Interviewer: The binder covers a helical face and neighbouring loops on methylated-DNA--[protein]-cysteine S-methyltransferase from a Planctomycetota bacterium.

The target is: MSLNGLFRIDKSLAETSSISRHTVPQIKICRNDSILKYEINILKRYFKGEYVNFDFPIDISNGTQFQIMVWKKLMEIPYGECRSYKWVAEQIGNPNASRAVGMANNKNPLPPVVPCHRVVGTNGELVGYASGLHMKEKLLQMEYNTVKRRI

The starting 90-residue minibinder is: SDEQLMLVIIIYNFVKTVPLEEFAPNAKVVVEELSEYSSESLLAAIEFVNAAREKEIKNSDDLSEKEKEEELKILQKQYDILVKALEDHN

Modelled complex:
Amino acid sequence: MSLNGLFRIDKSLAETSSISRHTVPQIKICRNDSILKYEINILKRYFKGEYVNFDFPIDISNGTQFQIMVWKKLMEIPYGECRSYKWVAEQIGNPNASRAVGMANNKNPLPPVVPCHRVVGTNGELVGYASGLHMKEKLLQMEYNTVKRRI
Amino acid sequence: SDEQLMLVIIIYNFVKTVPLEEFAPNAKVVVEELSEYSSESLLAAIEFVNAAREKEIKNSDDLSEKEKEEELKILQKQYDILVKALEDHN
Repeated sequence: MSLNGLFRIDKSLAETSSISRHTVPQIKICRNDSILKYEINILKRYFKGEYVNFDFPIDISNGTQFQIMVWKKLMEIPYGECRSYKWVAEQIGNPNASRAVGMANNKNPLPPVVPCHRVVGTNGELVGYASGLHMKEKLLQMEYNTVKRRI
Repeated sequence: SDEQLMLVIIIYNFVKTVPLEEFAPNAKVVVEELSEYSSESLLAAIEFVNAAREKEIKNSDDLSEKEKEEELKILQKQYDILVKALEDHN
């Protein structure tokens, strides 16, 4: 399922008739400049080292049921903290699935909003192929530095 | 750099989530909101994302060969729209 926009459209906007979607479910979703600008602005603040919470709705429904369970659990990990793949596997009720969790983590559709970088134990590669270089480590270090400054 | 990583992430998520029929007007918004960064950095992010998405599509286990062809055509149109938006902004 395809979605309108970089991240999420507020559900209150989903019923406007101004936008037609060819491959989307029954809800008509519209996008406007204000929502996209908002999402980009939050990312700018995040990368400047501000403590942000990506609290807008996101659509991860294109994943398998297992992937969705993993990604939802990732979103519970607080900014500046990290967890192991084993912890995530335990939290979703499948304690022997650490490798499958790692694979689901690598298929994350919306980094850093779905914070795959807060789960460690792989080579630090971002989902979506940002460079293959330690990008998860960079994001996690940035979050640690931000939290350290605020205490 | 963290700035380049940010640009890549923004462009990647934009390409991956915004449908083609809405892409051109939203590409203008993206380029405008990123105008404080150099055109060279933005173009590098666009090129990186295009290459990464092409590789993902070609290597997909979930897409038929016909679906891969369609996704690559869409990706090419998205790339052209982004480059044009960047050029028009300059």

How do they meet?

Designer: The binder's first helix lies against target I40, L43, F47 and the P111–P112 loop, while its second covers target L36, K37 and I40. All structures and outcomes here are computed, not measured.

Interviewer: Each step builds on the best design so far. Does D2E+E56F leave binding intact?

Designer: No, it impairs predicted binding. Binder position 2, in helix 1, only grazes target F47 either way. Position 56, in helix 3, trades faint contact with target G128 and Y129 for A130. The binder shifts, but these contacts don't explain the loss.

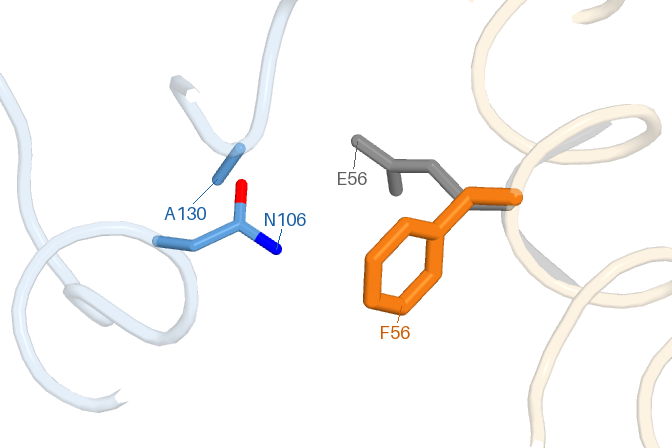
E56F near target N106 and A130, with the old binder laid onto the new pose, the old side chain gray, the new orange and target residues blue. Each close-up shows one of several predicted models, with close polar atoms joined by dashes; a bond that most other predictions lack is treated as absent in the text.

Interviewer: So if I introduce I10Y+T17W, does binding go down?

Designer: Yes, it is predicted to drop sharply. In helix 1, I10 rests on target I40 and L43, and T17 skims target L110. The variant has no reliable placement. The larger rings may not fit, though either could be responsible.

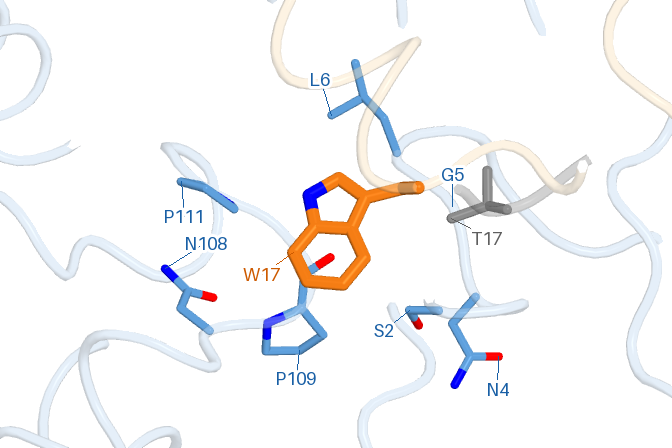
T17W with target L6, N108, P109 and P111.

Interviewer: Your verdict on V18Q+E33W: tighter, looser or the same?

Designer: Far looser, as modelled. The binder's loop residue V18 hardly reaches the target, while E33 in helix 2 lies against target K37 and I40. Tryptophan might crowd that spot, but there is no dependable bound structure to show it.

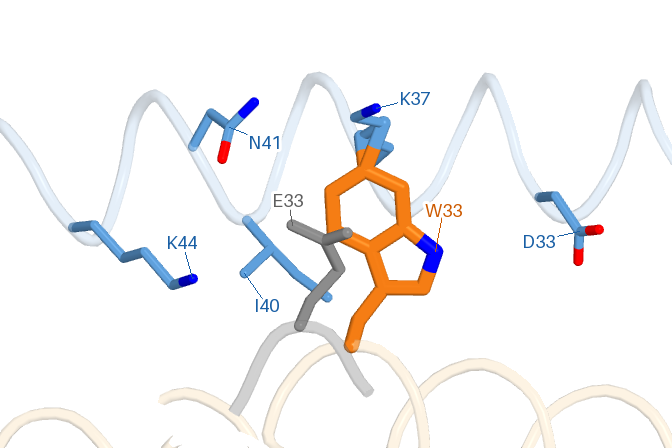
E33W with target K37, I40 and K44.

Interviewer: How does I9F+Y12R affect the thermodynamic favourability of binding?

Designer: It goes up in the prediction, and both helix 1 substitutions are kept. F9 retains target F47 and P112 and adds P111, S131, M135 and L139, suggesting that the ring fills a mostly hydrophobic patch. Where Y12 grazed target G128, R12 meets target P111 and hydrogen-bonds to S131. The binder also shifts, so the credit can't be divided.

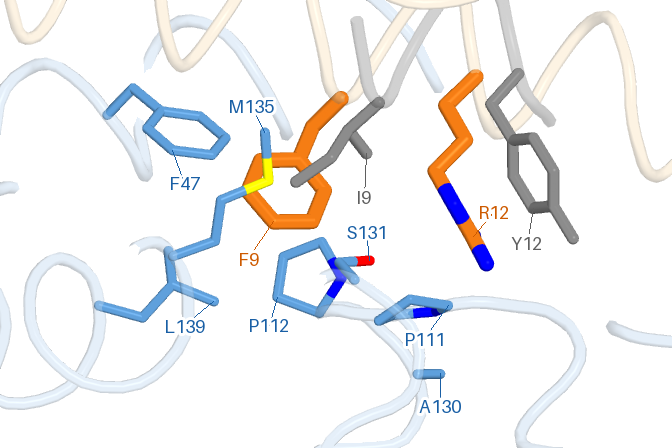
I9F+Y12R with target F47, P111, P112, S131 and M135.

Interviewer: Does binding survive F9Q+N59E?

Designer: Yes, predicted binding is essentially untouched, and the pair isn't adopted. Q9 keeps most of the ring's partners and hydrogen-bonds to the target P111 backbone, perhaps offsetting lost contact with target S131 and L139. Binder position 59, in helix 3, has no lasting contact either way.

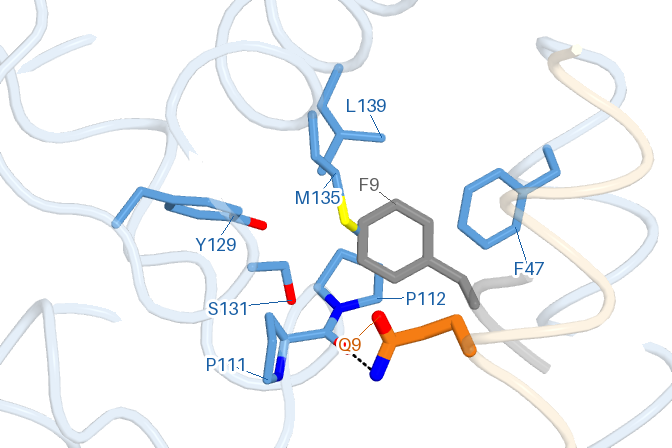
F9Q with target F47, P111, P112 and M135.

Interviewer: If I introduce I10M+D62W, does binding fall?

Designer: Yes, computed binding falls steeply. M10 touches target I40 and L43 just as isoleucine did, whereas W62, in a binder loop, loses aspartate's salt bridge to target K107. That charge pair is the visible suspect, though methionine may also fit less well.

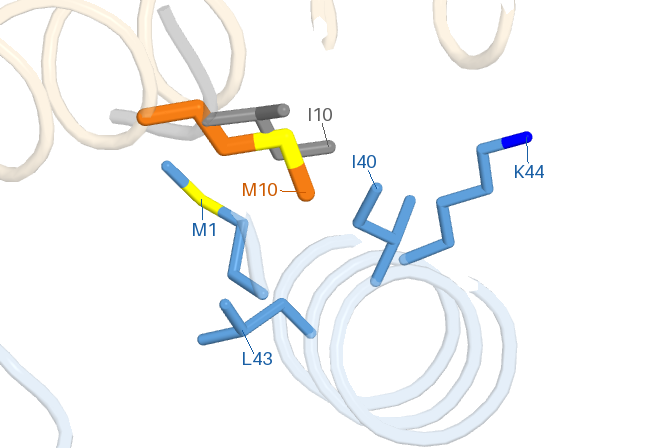
I10M with target I40, L43 and K44.

Interviewer: Tighter, looser or the same for Y37R+D62Y?

Designer: Much looser, by prediction. Binder loop position 37 loses a glancing contact with target K44, and Y62 only brushes target K107. Two steps that remove the same salt bridge both suffer, suggesting that this lysine needs an acidic partner, although neither isolates the effect.

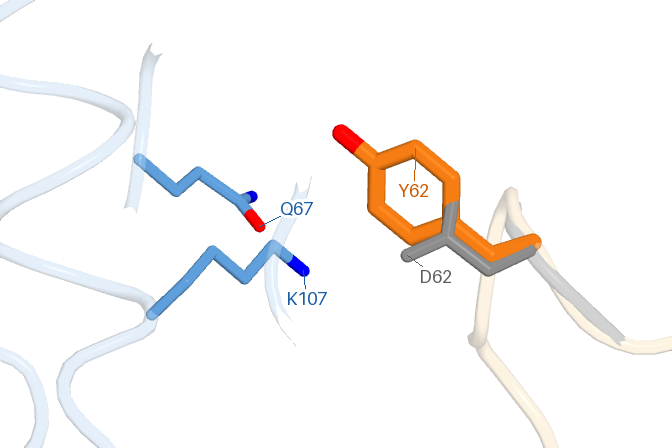
D62Y near target Q67 and K107, with the old binder laid onto the new pose.

Interviewer: What does V18T+S60D do to the favourability of binding?

Designer: Modelled favourability rises, and both loop substitutions carry forward. Threonine is about valine's size but has a hydroxyl, and a faint contact with target R31 becomes a hydrogen bond. S60 had no regular partner, while D60 gives target K107 another salt bridge. Either or both could account for the gain.

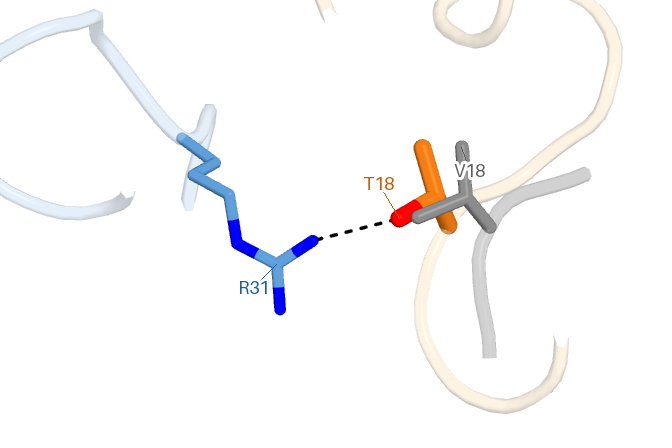
V18T with target R31.

Interviewer: Does L5M+N13H leave binding intact?

Designer: Yes, and it improves predicted binding, so both helix 1 changes stay. M5 keeps target F47 and M135 but lets go of K138. N13 touched target L110 and bonded to the P111 backbone. H13 instead hydrogen-bonds to target E39 and nestles against L43 and F56. A polar ring plausibly suits this mix of acidic and greasy neighbours.

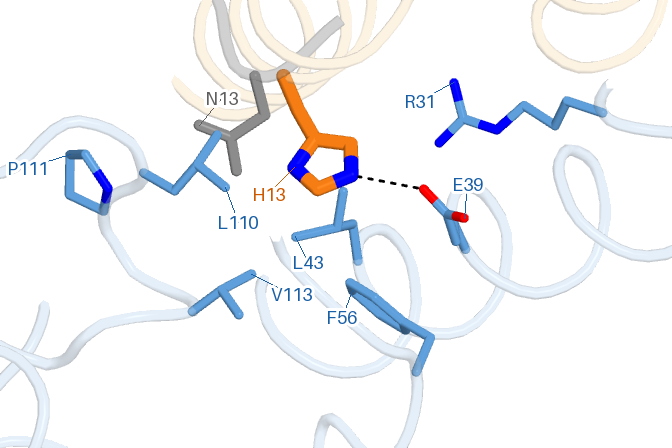
N13H with target E39, L43, F56, L110 and P111.

Interviewer: So with H13N+V29E, does binding go down?

Designer: Yes, it drops in the model. Binder N13 returns to its old loop contacts, giving up target E39, L43 and F56. In helix 2, E29 loses valine's contact with target K37 and puts a negative charge beside target D33. Lost packing and repulsion may both contribute.

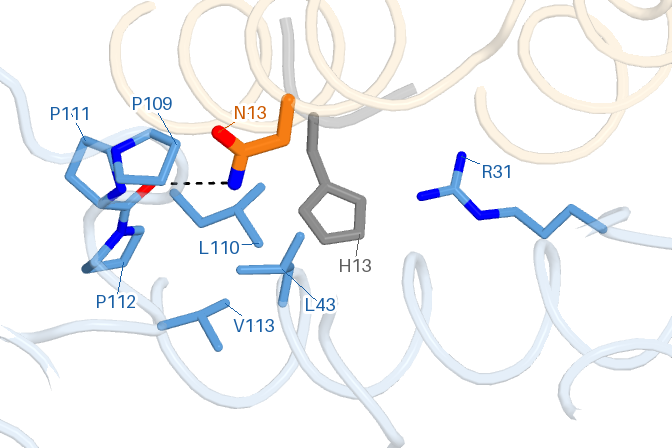
H13N with target L43, L110 and P111.

Interviewer: What's the verdict on F9K+E33D?

Designer: Far looser in the prediction, with no trustworthy bound arrangement. Lysine would bring a charge to where F9 sits among target F47, P111, P112 and M135, which is probably harder to accommodate than neutral glutamine. The shorter aspartate could also lose glutamate's reach to target K37 and I40.

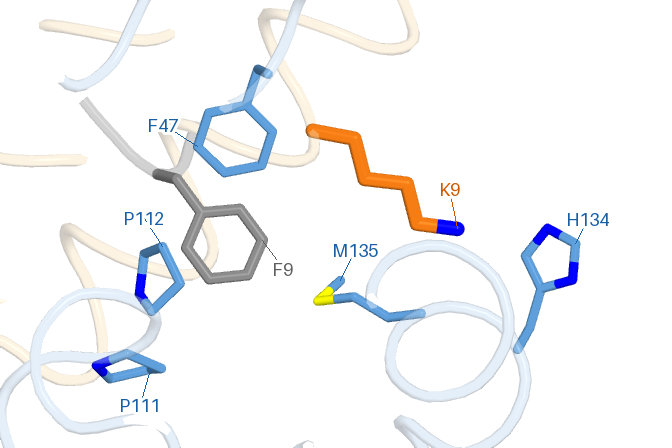
F9K laid onto the earlier design's pose, with target F47, P111, P112 and M135.

Interviewer: How does thermodynamic favourability respond to H13N+T18A?

Designer: It is computed to go down. Binder N13 again swaps histidine's partners for target L110 and P111, and A18 has no hydroxyl to bond with target R31. Both reversions to asparagine point toward histidine being useful, but each comes with another plausible cause.

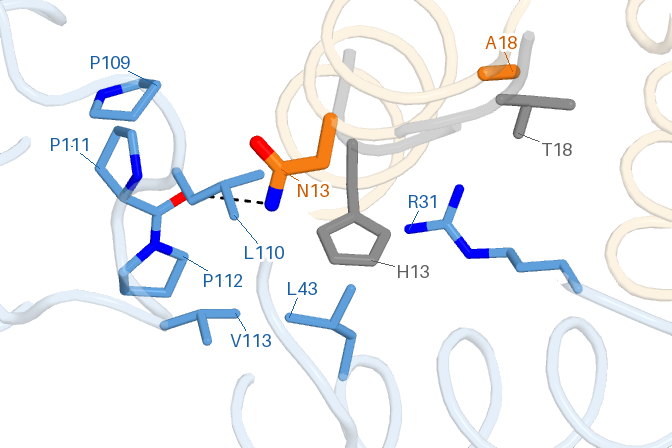
H13N+T18A with target R31, L43, L110 and P111.

Interviewer: Is binding preserved with E22D+D60E?

Designer: Yes, it is essentially unchanged as modelled, so the best design so far stands. In helix 2, the shorter D22 loses a hydrogen bond to the target R31 backbone. E60 keeps the bridge to target K107 while binder D62 loses its own, so one well-placed acid may suffice there.

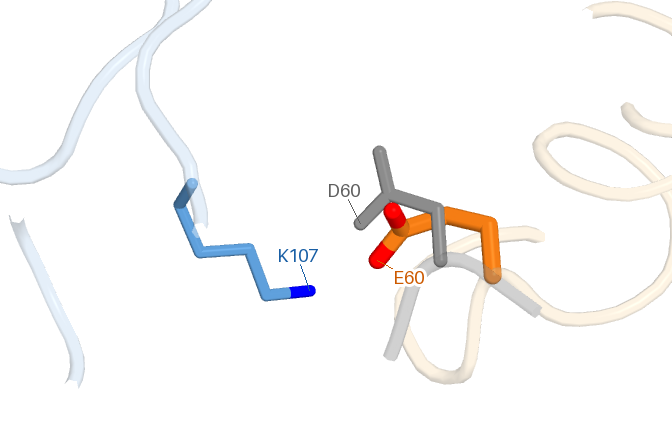
D60E with target K107.

Interviewer: If I make E33M+Y37L, does binding weaken?

Designer: No, it is expected to hold steady, and the pair isn't kept. Binder M33 still lies on target K37 and I40, and its backbone still bonds to target K44. That suggests position 33 needs a long, flexible chain more than a charge. Binder L37 gives up only marginal contacts with target K44 and K48.

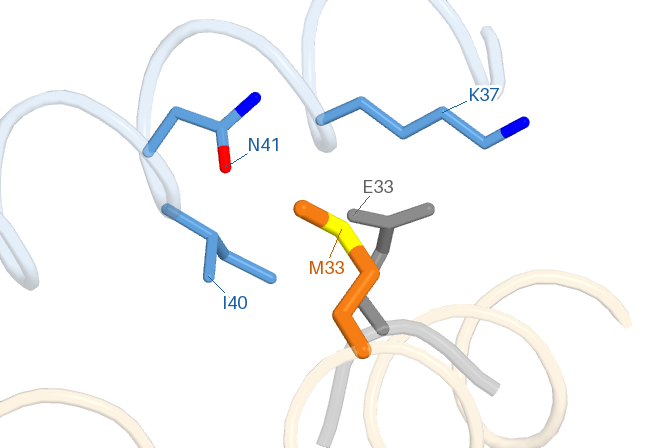
E33M with target K37, I40 and N41.

Interviewer: Is H13L+N26M tighter, looser or the same?

Designer: Looser, the prediction says. Binder L13 touches target E39, L43 and L110, but cannot hydrogen-bond to the acid and no longer reaches F56. In helix 2, M26 keeps target L36 and adds R31 and N32. The loss at position 13 may outweigh that extra packing.

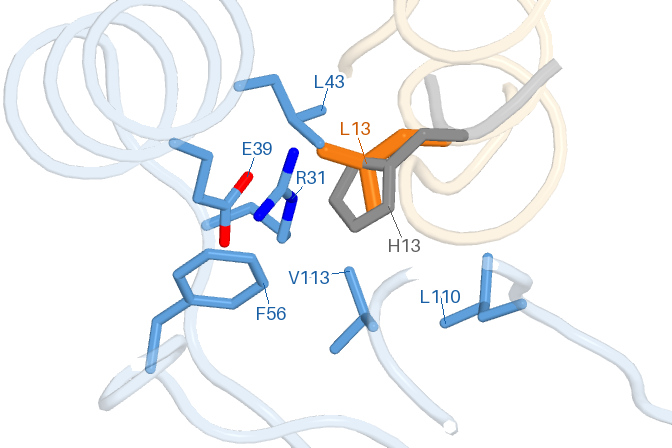
H13L with target E39, L43, F56 and L110.

Interviewer: How is the favourability of binding affected by R12Q+E36D?

Designer: It is about the same computationally, and neither is retained. Binder R12, by now bonded to the target P109 backbone, becomes a glutamine that skims target P111 and Y129. Binder K16 picks up that bond, possibly compensating. Shortening the binder's loop residue E36 removes a salt bridge to target K44, which seems dispensable here.

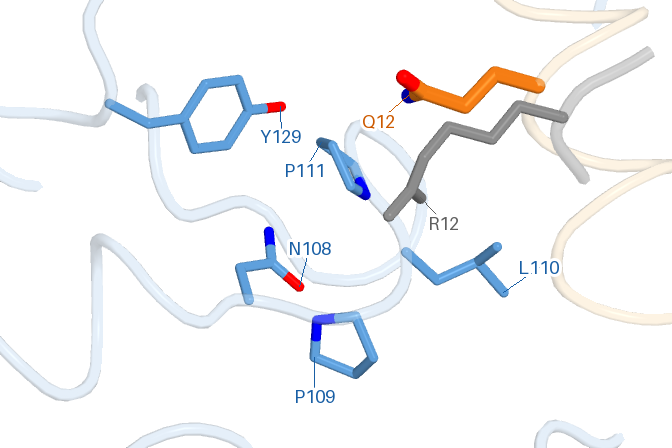
R12Q with target P109, P111 and Y129.

Interviewer: Does K16M+V30K leave binding intact?

Designer: No, it badly impairs predicted binding. In helix 1, M16 keeps target P109 and adds L110. In helix 2, V30 sat on target L36 and I40, but K30 retains only I40. Binder T17 and T18 also lose their hydrogen bonds to target R31. A charge on that hydrophobic surface is a plausible cause, though not an isolated one.

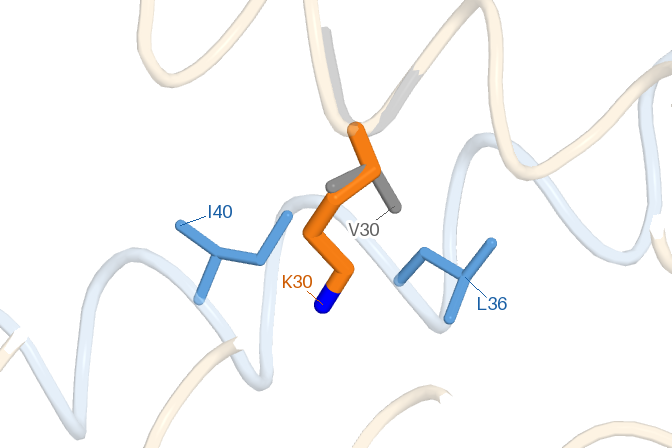
V30K with target L36 and I40.

Interviewer: So if I introduce H13R+L34A, does binding go down?

Designer: Yes, modelled binding drops a long way. Binder R13 forms a salt bridge with target E39 and keeps F56, but loses L43, while binder R12 and K16 leave target P109. Arginine may be too long for the site. In helix 2, A34 loses only light contact with target I40 and K44, though removing leucine could also loosen the binder's own fold.

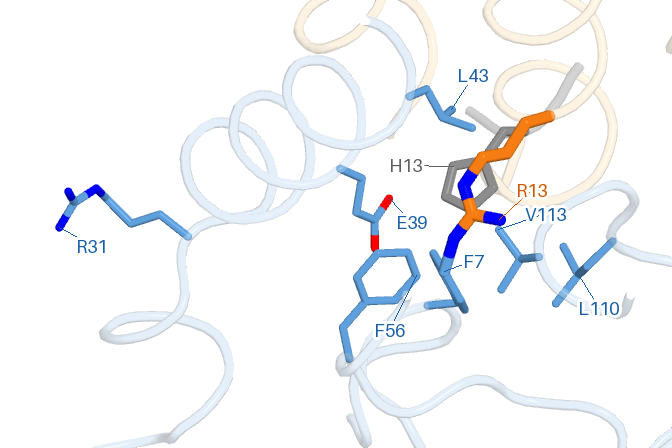
H13R with target E39, L43 and F56.

Interviewer: Which design comes out best overall?

Designer: The one carrying L5M+I9F+Y12R+N13H+V18T+S60D. It is predicted to bind far better than the start, with a confidently modelled interface.

Its sequence is: SDEQMMLVFIIRHFVKTTPLEEFAPNAKVVVEELSEYSSESLLAAIEFVNAAREKEIKNDDDLSEKEKEEELKILQKQYDILVKALEDHN

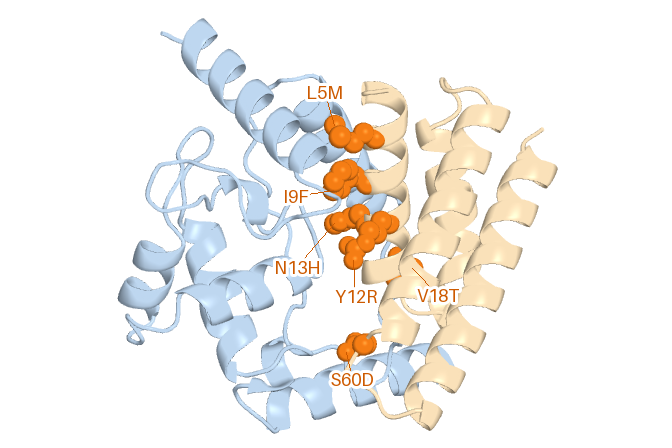
The final complex, with the target pale blue, the binder pale orange and side chains that differ from the start as orange spheres.

Interviewer: What does this target want from a binder?

Designer: The predictions favour a hydrophobic centre, with binder M5, M6 and F9 around target F47, I10 on target I40 and L43, and V29 and V30 on target L36. Position 9 appears to tolerate glutamine, and position 33 either glutamate or methionine. At position 13 they favour histidine, which both bonds to target E39 and packs against L43 and F56. Around the rim, they favour threonines at 17 and 18 for target R31, and an acid at 60 or 62 for target K107.

They disfavour lysine at binder positions 9 and 30, an acid at 29, large aromatics at 10, 17 and 33, and leaving target K107 unpaired. Because the substitutions come in pairs, each preference for a single position remains an inference.